Our target was proteasome assembly chaperone 3 from Coccomyxa, or possibly one domain of it: MVQSFPVRTQQWEADVGGTRTDFLSTLYTDRLMVVATQLGALGTIQSAKAEAVLEGQHTFAVDTLLGRRDDSALTVCARHMAEKLLDAGCTRPLLLSVGLRDHSLEAMRSIIGEVLDHPLW

Our starting binder was an antibody Fv: VH: EVQLVESGGGLVQPGGSLRLSCAASGFDFLFDDMSWVRQAPGKGLEWVSVIGFLGRTYYADSVKGRFTISRHNSKNTLYLQMNSLRAEDTAVYYCARSQRLFAVWGQGTTVTVSS VL: DIVMTQSPSFLSASVGDRVTITCRASQGDEYSNYAWYQQKPGKAPKLLIYATDKLASGVPSRFSGSGSGTEFTLTISSLQPEDFATYYCQQYSPTPELTFGQGTKLEIK

Predicted complex (target, then binder):
């Protein structure tokens, strides 16, 4: 019998901006994957990881792996989520897919908060 | 520079109430989970409560039902309402950032529950 | 539910000594989510180590952490006068109840 799995996962739903949003998070050995979707499909997929400390603060590199590269709201969301995950002790890089109809600050805050309320790390 | 400053501690009789405040500055309070951690005289650290930035709350069993954590986001302030206080609640109370790993702490405020 | 037990509870050492403090979780899941804090009298705790072996910002390189499973260590490679303090371990794995060790007081010999 396998004593432990290398993969941990959670699925849940929450209201984001009045719209039902499906969440999936999966902790792999080397990364945390998060999906937040209102569309029933994966959106733009981004990778965010911490870089060297600059002036006492971490900086984060965000790369778009699939999908639109010109959506600055998604890039800001990925960077911010990775920052809050690190604050909460998650040192693994983030793989994030966001499929929302509304990219407002409140929607982004909601998805970041939902992930932090469902820790796997 | 990130700072957390607690206030509201004092001497109170058993069964009494106090409300602690923690003023936060130097970070984006809207996106941070906040915690209270206490330390009884001569004893170790004990986690008390956490509030997520979406408002979800969690409490240690020892304070559940008696303490209420809350936050006022526009004032960058964290609160702990302590009711039905007992002698064992005597401690220095620290506010801390974040949910489970505490890289930033306030200076603490002392609560003494004595008859 | 989880008890964090530190060993030793009290340690006397000299400046320049190498010191190791051990922390053991009594039960539960085995996470890499262990932290160490330093606390001097009258002061708030200061985070030293997180994620078992990562140094917090501004922490001297003489501090290091290691371990796996339920047993974790904090090592100070060469004690300095400012290192005499009480040290706490913590497991911060995803549970609603956070648990600290009982503390290790490190004093001058």
């Amino acid at each position: 019998m396998v004593q432990s799995f290398p993969v941990r996962t959670q699925q849940w739903e929450a209201d984001v901006g009045g719209t039902r949003t499906d969440f999936l998070s999966t902790l792999y050995t080397d990364r945390l994957m998060v999906v937040a979707t209102q569309l029933g499909a994966l959106g733009t997929i981004q990778s965010a990881k911490a870089e060297a400390v600059l002036e006492g603060q971490h900086t984060f590199a965000v790369d778009t792996l699939l999908g639109r590269r010109d959506d600055s709201a998604l890039t800001v969301c990925a960077r911010h989520m990775a920052e809050k995950l690190l604050d909460a002790g998650c040192t693994r890089p983030l793989l994030l897919s966001v499929g929302l109809r509304d990219h407002s600050l409140e929607a982004m805050r909601s998805i970041i908060g939902e992930v932090l309320d469902h820790p796997l790390w | 520079e990130v700072q957390l400053v607690e206030s509201g501690g004092g001497l109170v009789q058993p069964g009494g109430s106090l409300r602690l405040s923690c003023a936060a500055s130097g970070f984006d309070f809207l996106f941070d989970d906040m915690s209270w951690v206490r330390q009884a005289p001569g004893k170790g650290l004990e986690w008390v409560s956490v509030i997520g930035f979406l408002g979800r709350t969690y409490y240690a069993d020892s304070v559940k039902g008696r303490f209420t954590i809350s936050r006022h986001n526009s004032k960058n302030t964290l609160y702990l309402q302590m009711n039905s206080l007992r002698a064992e609640d005597t401690a220095v109370y620290y506010c801390a950032r974040s949910q489970r790993l505490f890289a930033v702490w306030g200076q603490g405020t002392t609560v003494t529950v004595s008859s | 539910d989880i008890v964090m037990t530190q060993s030793p509870s009290f340690l006397s050492a000299s400046v320049g000594d190498r010191v190791t403090i051990t922390c053991r979780a009594s039960q539960g899941d085995e996470y890499s989510n262990y932290a160490w804090y330093q606390q001097k009298p009258g002061k708030a705790p200061k985070l030293l180590i997180y994620a078992t072996d990562k140094l917090a910002s501004g922490v001297p390189s003489r501090f290091s952490g290691s371990g796996s499973g339920t047993e974790f260590t904090l090592t100070i490679s060469s004690l300095q006068p400012e290192d005499f303090a009480t040290y706490y371990c913590q497991q911060y794995s995803p549970t609603p109840e956070l648990t600290f060790g009982q503390g290790t007081k490190l004093e001058i010999k």

The site spanned two helical stretches of the target, around H80 to A88 and R109 to D117, along with nearby loops and strands. Much of it was charged, with K84 and R109 positive and D87, E114 and D117 negative. I'll mark binder residues HC or LC, for heavy or light chain, numbered sequentially along each; anything unmarked belongs to the target. Every structure and outcome here was computed, and no affinity was measured.

Each candidate was built on the working design, the best so far, and compared with it. We began with HC L30->V, and with it the binder was predicted to hold the target less firmly. The leucine's backbone had hydrogen-bonded to R109. Valine only grazed that residue, and its neighbour HC F31 lost contact with H80. Valine branches close to the backbone, which may have disturbed this loop, and the substitution was dropped.

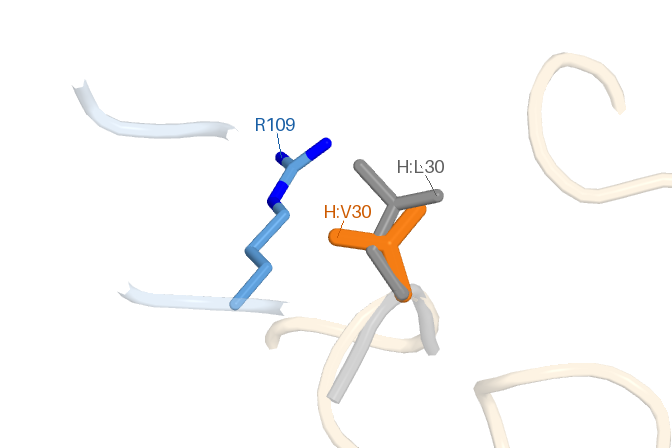
HC L30->V beside R109, with the old side chain gray, the new one orange and the target's residues blue. Each close-up shows one of several predicted models, with close polar atoms joined by dashes; only those that persist from model to model count as bonds in the text.

Next came HC F31->Y with HC L101->S, and predicted engagement of the target waned sharply. The phenylalanine had lain against H80, K84, R109 and I112, whereas tyrosine kept only H80 and R109. Serine gave up the leucine's packing on A88 and merely brushed D87. Both substitutions put a hydroxyl into a nonpolar contact, so either could have been responsible.

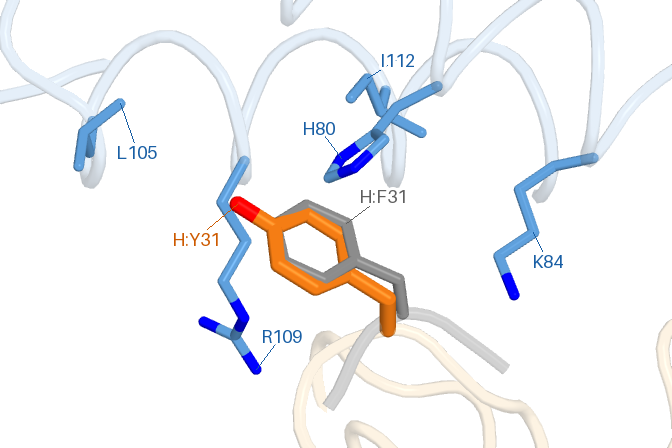
HC F31->Y with H80, K84, L105, R109 and I112.

According to the prediction, HC L101->F made the binder much worse at holding the target. The ring lay against D87 instead of A88. Meanwhile, LC N33 lost its hydrogen bond to the W121 backbone, and LC Y50 came off T91. I suspect the ring was too bulky to sit here without displacing the light chain.

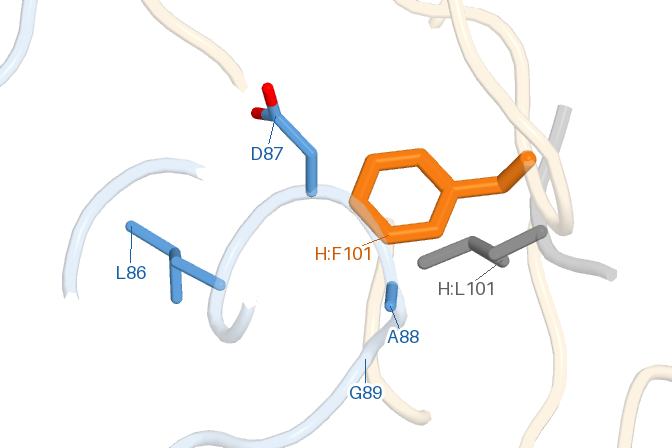
HC L101->F with L86, D87, A88 and G89.

For HC S98->V, my guess from the model is that binding weakened greatly. Serine had only skimmed D87 and A88, and valine still skimmed D87, yet the whole binder shifted and HC D32 lost its salt bridge to K84. A residue with little contact can still matter, perhaps because a small side chain lets its loop settle against the target.

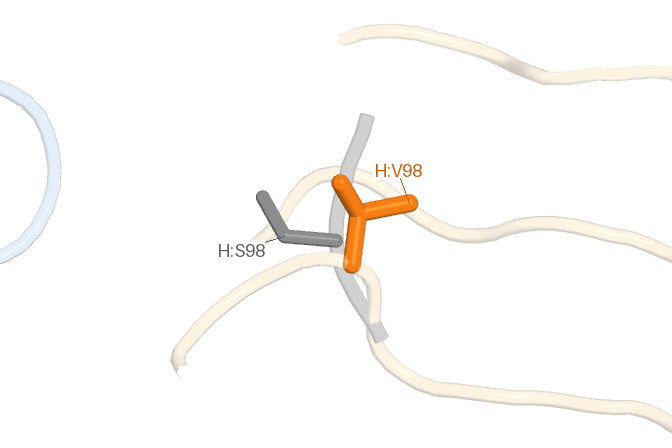
HC S98->V, with the old binder laid onto the new pose and no target residue near enough to draw.

What HC F31->M and LC A51->V together did to predicted binding was weaken it severely. The model could no longer place the binder with confidence, so I have no new contacts to interpret. Methionine removed the flat ring between the target's helices, and valine enlarged a residue at the edge of T91, but their effects could not be separated.

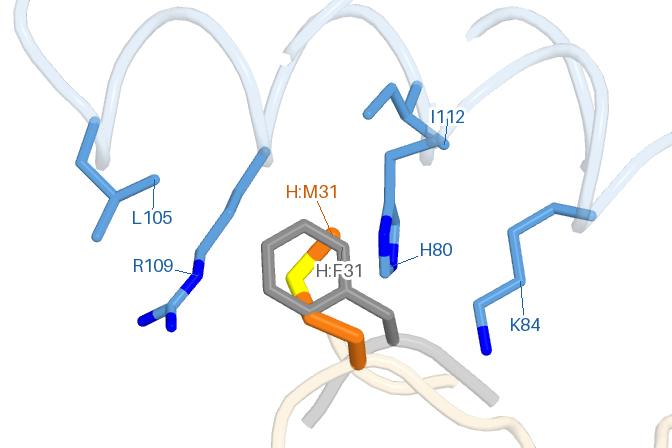
HC F31->M with H80, K84, L105, R109 and I112.

With HC R100->L, the modelled binder held the target less firmly. Arginine had made only glancing contact with P119, while leucine packed against A88. However, the binder moved, and the salt bridge from HC D32 to K84 broke again. The new nonpolar contact apparently did not repay that rearrangement.

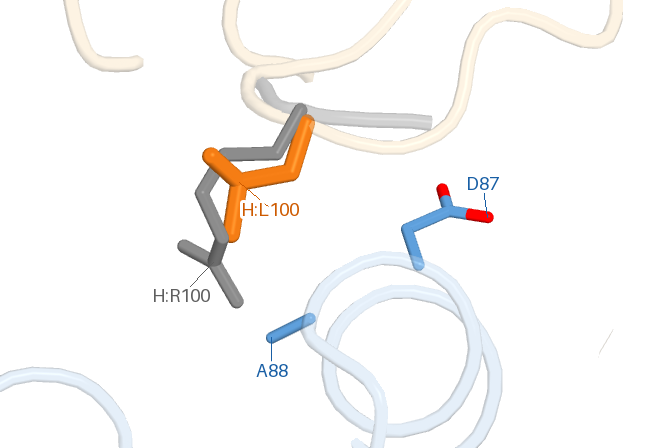
HC R100->L near D87 and A88, with the old binder laid onto the new pose.

We then had HC F53->Q with LC Y31->W, and computed engagement persisted about unchanged. Glutamine kept the backbone hydrogen bond to R109, added another to it and stayed against G113, but lost the ring's packing on R109, I112 and L116. Tryptophan left R8, where the tyrosine had rested, and spread over P6, L27, Y28, T29 and R92. A gain on one chain may have offset a loss on the other. Neither substitution was carried forward.

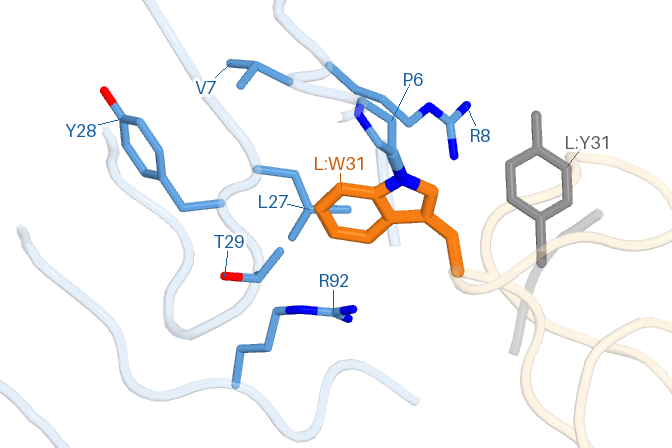
LC Y31->W with P6, V7, R8, L27, Y28, T29 and R92.

HC F31->L, according to the prediction, left the binder far worse at holding the target. Leucine retained R109 but lost H80, K84 and I112, and farther away HC R56 lost its salt bridge to E114. Here position 31 changed alone, and being hydrophobic was not enough. The phenyl ring's breadth probably let it span both helices, resting on the hydrocarbon parts of the lysine and arginine side chains.

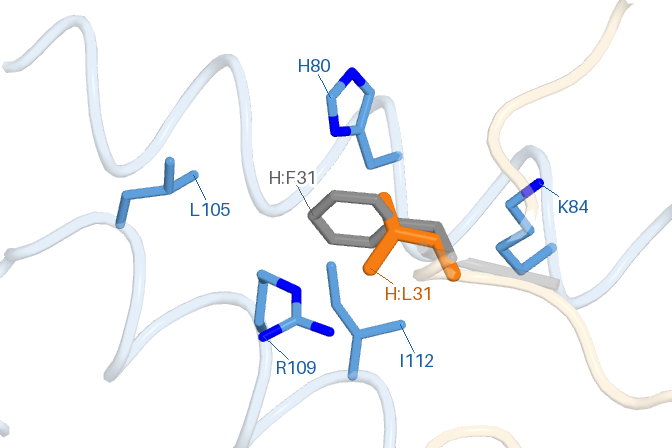
HC F31->L with H80, K84, L105, R109 and I112.

My reading of the model for HC S98->I is that binding weakened drastically. Where serine had sat lightly beside D87 and A88, isoleucine gave no reliable placement of the binder at all. As with valine, a larger, branched side chain seemed hard to accommodate.

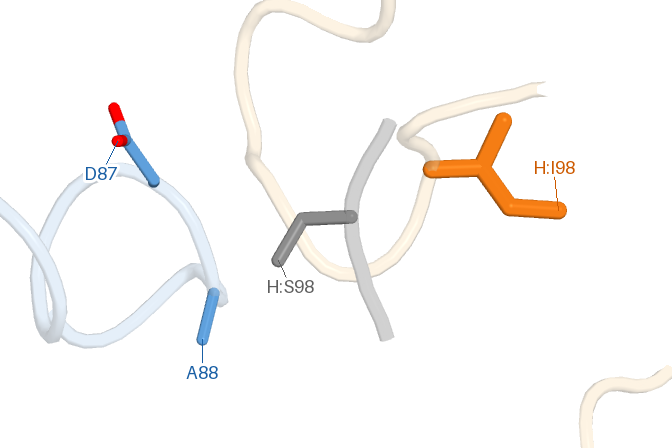
HC S98->I near D87 and A88, with the variant laid onto the earlier design's pose.

What HC Q99->Y did was greatly weaken predicted binding. Glutamine had linked the two helical stretches, packing against A88 and hydrogen-bonding to the L116 backbone. Tyrosine did neither and only brushed D87. The binder shifted, with HC F53 leaving L116 and HC L54 leaving S110. A slim, flexible amide probably reached a backbone group that the rigid ring could not.

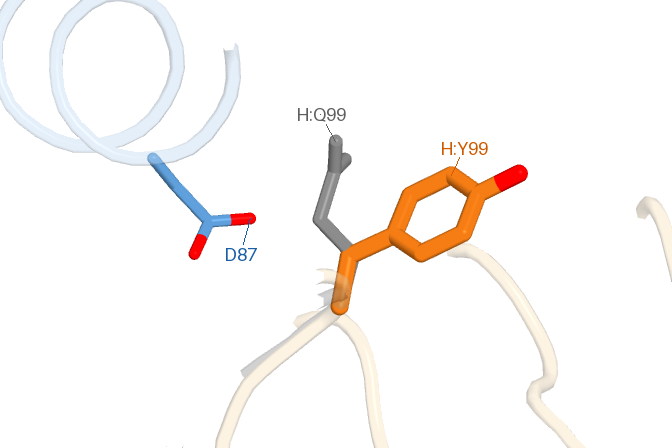
HC Q99->Y near D87, with the old binder laid onto the new pose.

With HC F31->N and HC F53->D, the binder was predicted to hold the target far less firmly, and no trustworthy arrangement emerged. Both rings had covered R109 and I112, and both became short polar groups. The aspartate might also have been repelled by the acidic E114 and D117, though this candidate could not tell the causes apart.

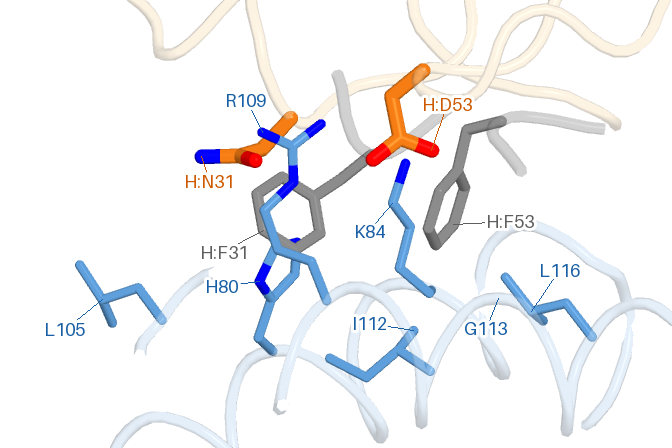
HC F31->N and HC F53->D with H80, K84, L105, R109, I112, G113 and L116.

In the HC L30->S variant, predicted engagement intensified, and this became the working design. Like valine, serine lost the backbone hydrogen bond to R109, so that loss alone could not explain the valine result. This time HC D28 gained a salt bridge to R109, HC F31 a backbone hydrogen bond to K84, and HC Y58 a hydrogen bond to the D117 backbone. Some contacts went, including the hydrogen bond from HC F53 to R109. I infer that a small, unbranched residue let its neighbours sit more favorably.

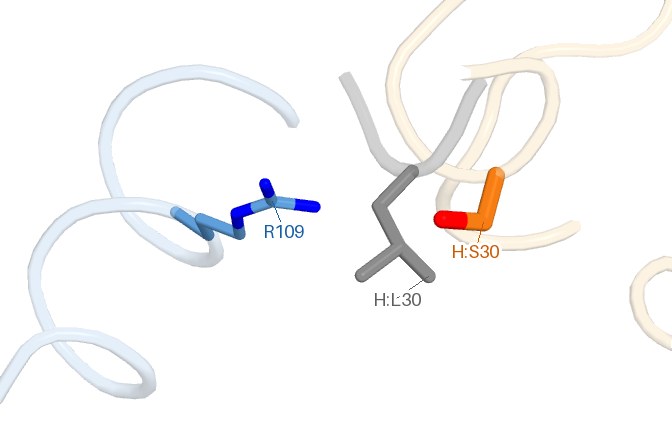
HC L30->S beside R109.

According to the prediction, HC S98->K made that new working design much worse at holding the target. Serine now rested against D87, and lysine kept that contact while adding a salt bridge. But it also brought positive charge near K84, and packing on H80, A88 and G89 was lost elsewhere. Valine, isoleucine and lysine all exceed serine in size, so crowding is the simplest shared explanation.

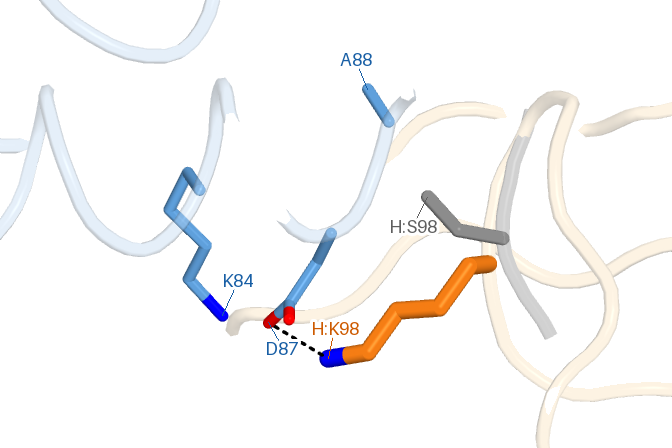
HC S98->K with K84, D87 and A88.

For HC R100->Y with LC A51->Y, my guess, following the model, is that binding weakened markedly. The heavy-chain tyrosine traded P119 for D87 and A88. The light-chain tyrosine kept T91, reached L86 and G89, and hydrogen-bonded to the L86 backbone. Those local gains came with a displaced binder, which lost the HC D28 salt bridge to R109 and the HC F31 packing on K84. The shift recalled HC R100->L, although either tyrosine could have caused it.

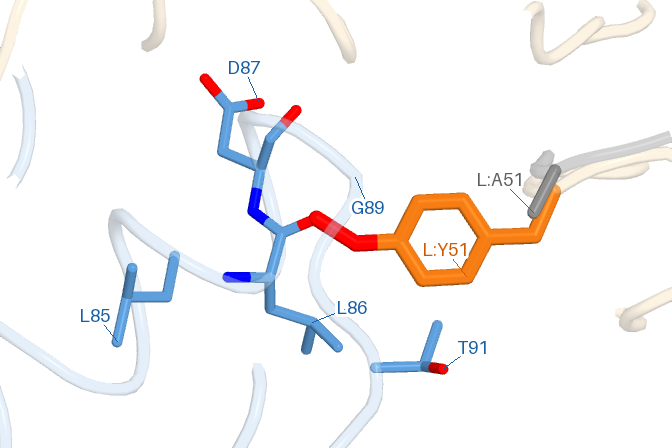
LC A51->Y with L85, L86, D87, G89 and T91, the old binder laid onto the new pose.

What HC D28->Y and LC Y92->M did to computed binding was weaken it. The aspartate's salt bridge to R109 vanished, and its replacement found no stable contact. Methionine still packed against G89 but, lacking a hydroxyl, lost the hydrogen bond to its backbone. Each substitution removed a polar link, and both may have contributed.

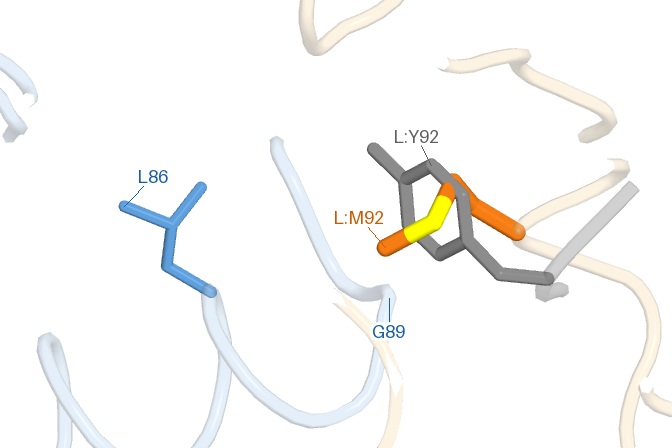
LC Y92->M with L86 and G89, the old binder laid onto the new pose.

With HC L54->R and HC L101->F, the binder was expected to hold the target less firmly. Arginine kept the leucine's packing on G113 and E114 and formed salt bridges to E114 and D117. Yet HC R56 lost its own bridge to E114, so the arginines may have competed. Phenylalanine moved from G89 to L86 and D87. It had been costly alone on the starting design, so I cannot say whether the new arginine helped or hurt.

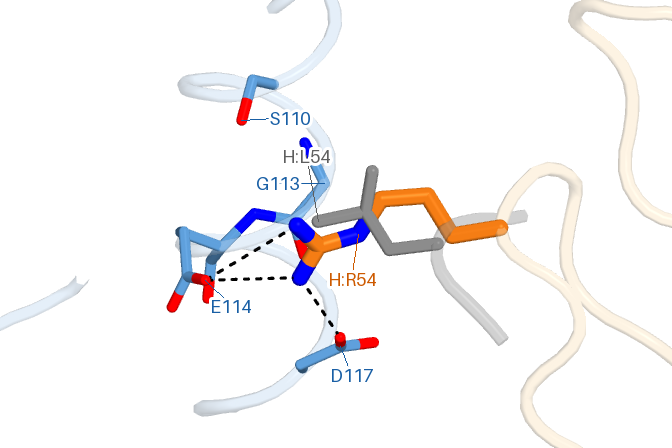
HC L54->R with S110, G113, E114 and D117.

With HC L101->V and LC A56->E, predicted engagement intensified, and both were carried forward. Valine packed against G89 as leucine had, while LC position 56 made no lasting target contact before or after. HC S98 gained a hydrogen bond to the D87 backbone, although packing on L116 and T91 was lost elsewhere. A more compact residue may have let the loop settle, but the contacts do not clearly explain the gain, and neither substitution was tried alone.

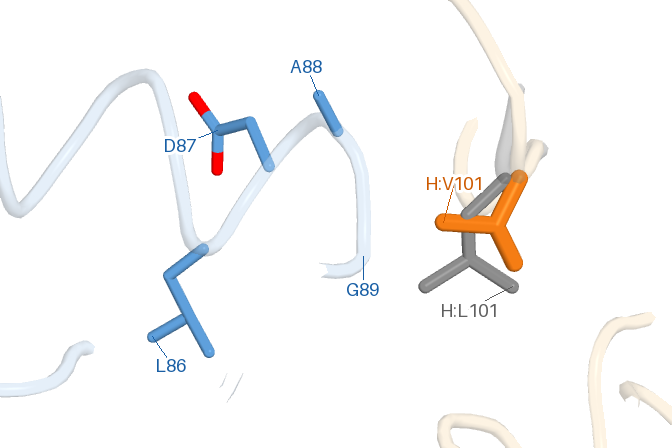
HC L101->V with L86, D87, A88 and G89.

That candidate was the best overall, with a confidently modelled interface and better predicted binding than the start. It carried HC L30->S, HC L101->V and LC A56->E: VH: EVQLVESGGGLVQPGGSLRLSCAASGFDFSFDDMSWVRQAPGKGLEWVSVIGFLGRTYYADSVKGRFTISRHNSKNTLYLQMNSLRAEDTAVYYCARSQRVFAVWGQGTTVTVSS VL: DIVMTQSPSFLSASVGDRVTITCRASQGDEYSNYAWYQQKPGKAPKLLIYATDKLESGVPSRFSGSGSGTEFTLTISSLQPEDFATYYCQQYSPTPELTFGQGTKLEIK

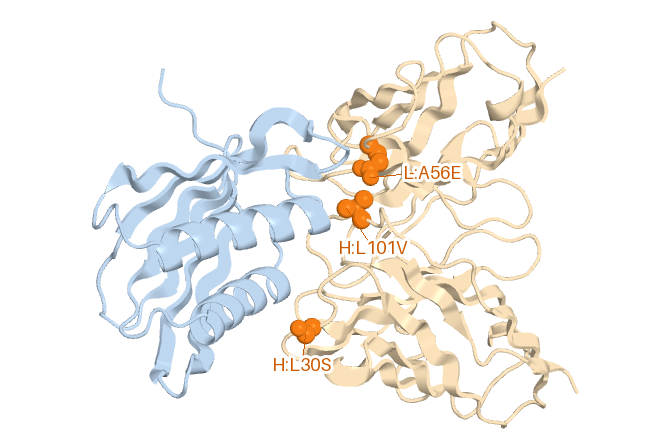
The whole final complex, with the target pale blue, the binder pale orange and the side chains that differ from the start as orange spheres.

So what does this target want? The predictions favor phenylalanine at HC 31, spanning H80, K84, R109 and I112, and glutamine at HC 99, reaching A88 and the L116 backbone. They favor serine at HC 30 and HC 98 and, less certainly, a compact aliphatic residue at HC 101 against G89.

Around that core, the favored design paired HC D28 with R109, HC D32 with K84, HC R97 with D87, and HC R56 with E114 and D117. HC F53 and HC L54 covered the helix around G113, and HC R100 lay along P119 and W121. On the light chain, aromatic side chains at LC 31, LC 50 and LC 92 met the patch around L27, T91 and G89, respectively.

The predictions argue against giving up the ring at HC 31, valine at HC 30, anything bulky at HC 98, rings at HC 99 or HC 101, and a hydrophobic replacement for HC R100. Above all, they discourage buying a new local contact at the cost of moving the binder off those it already has.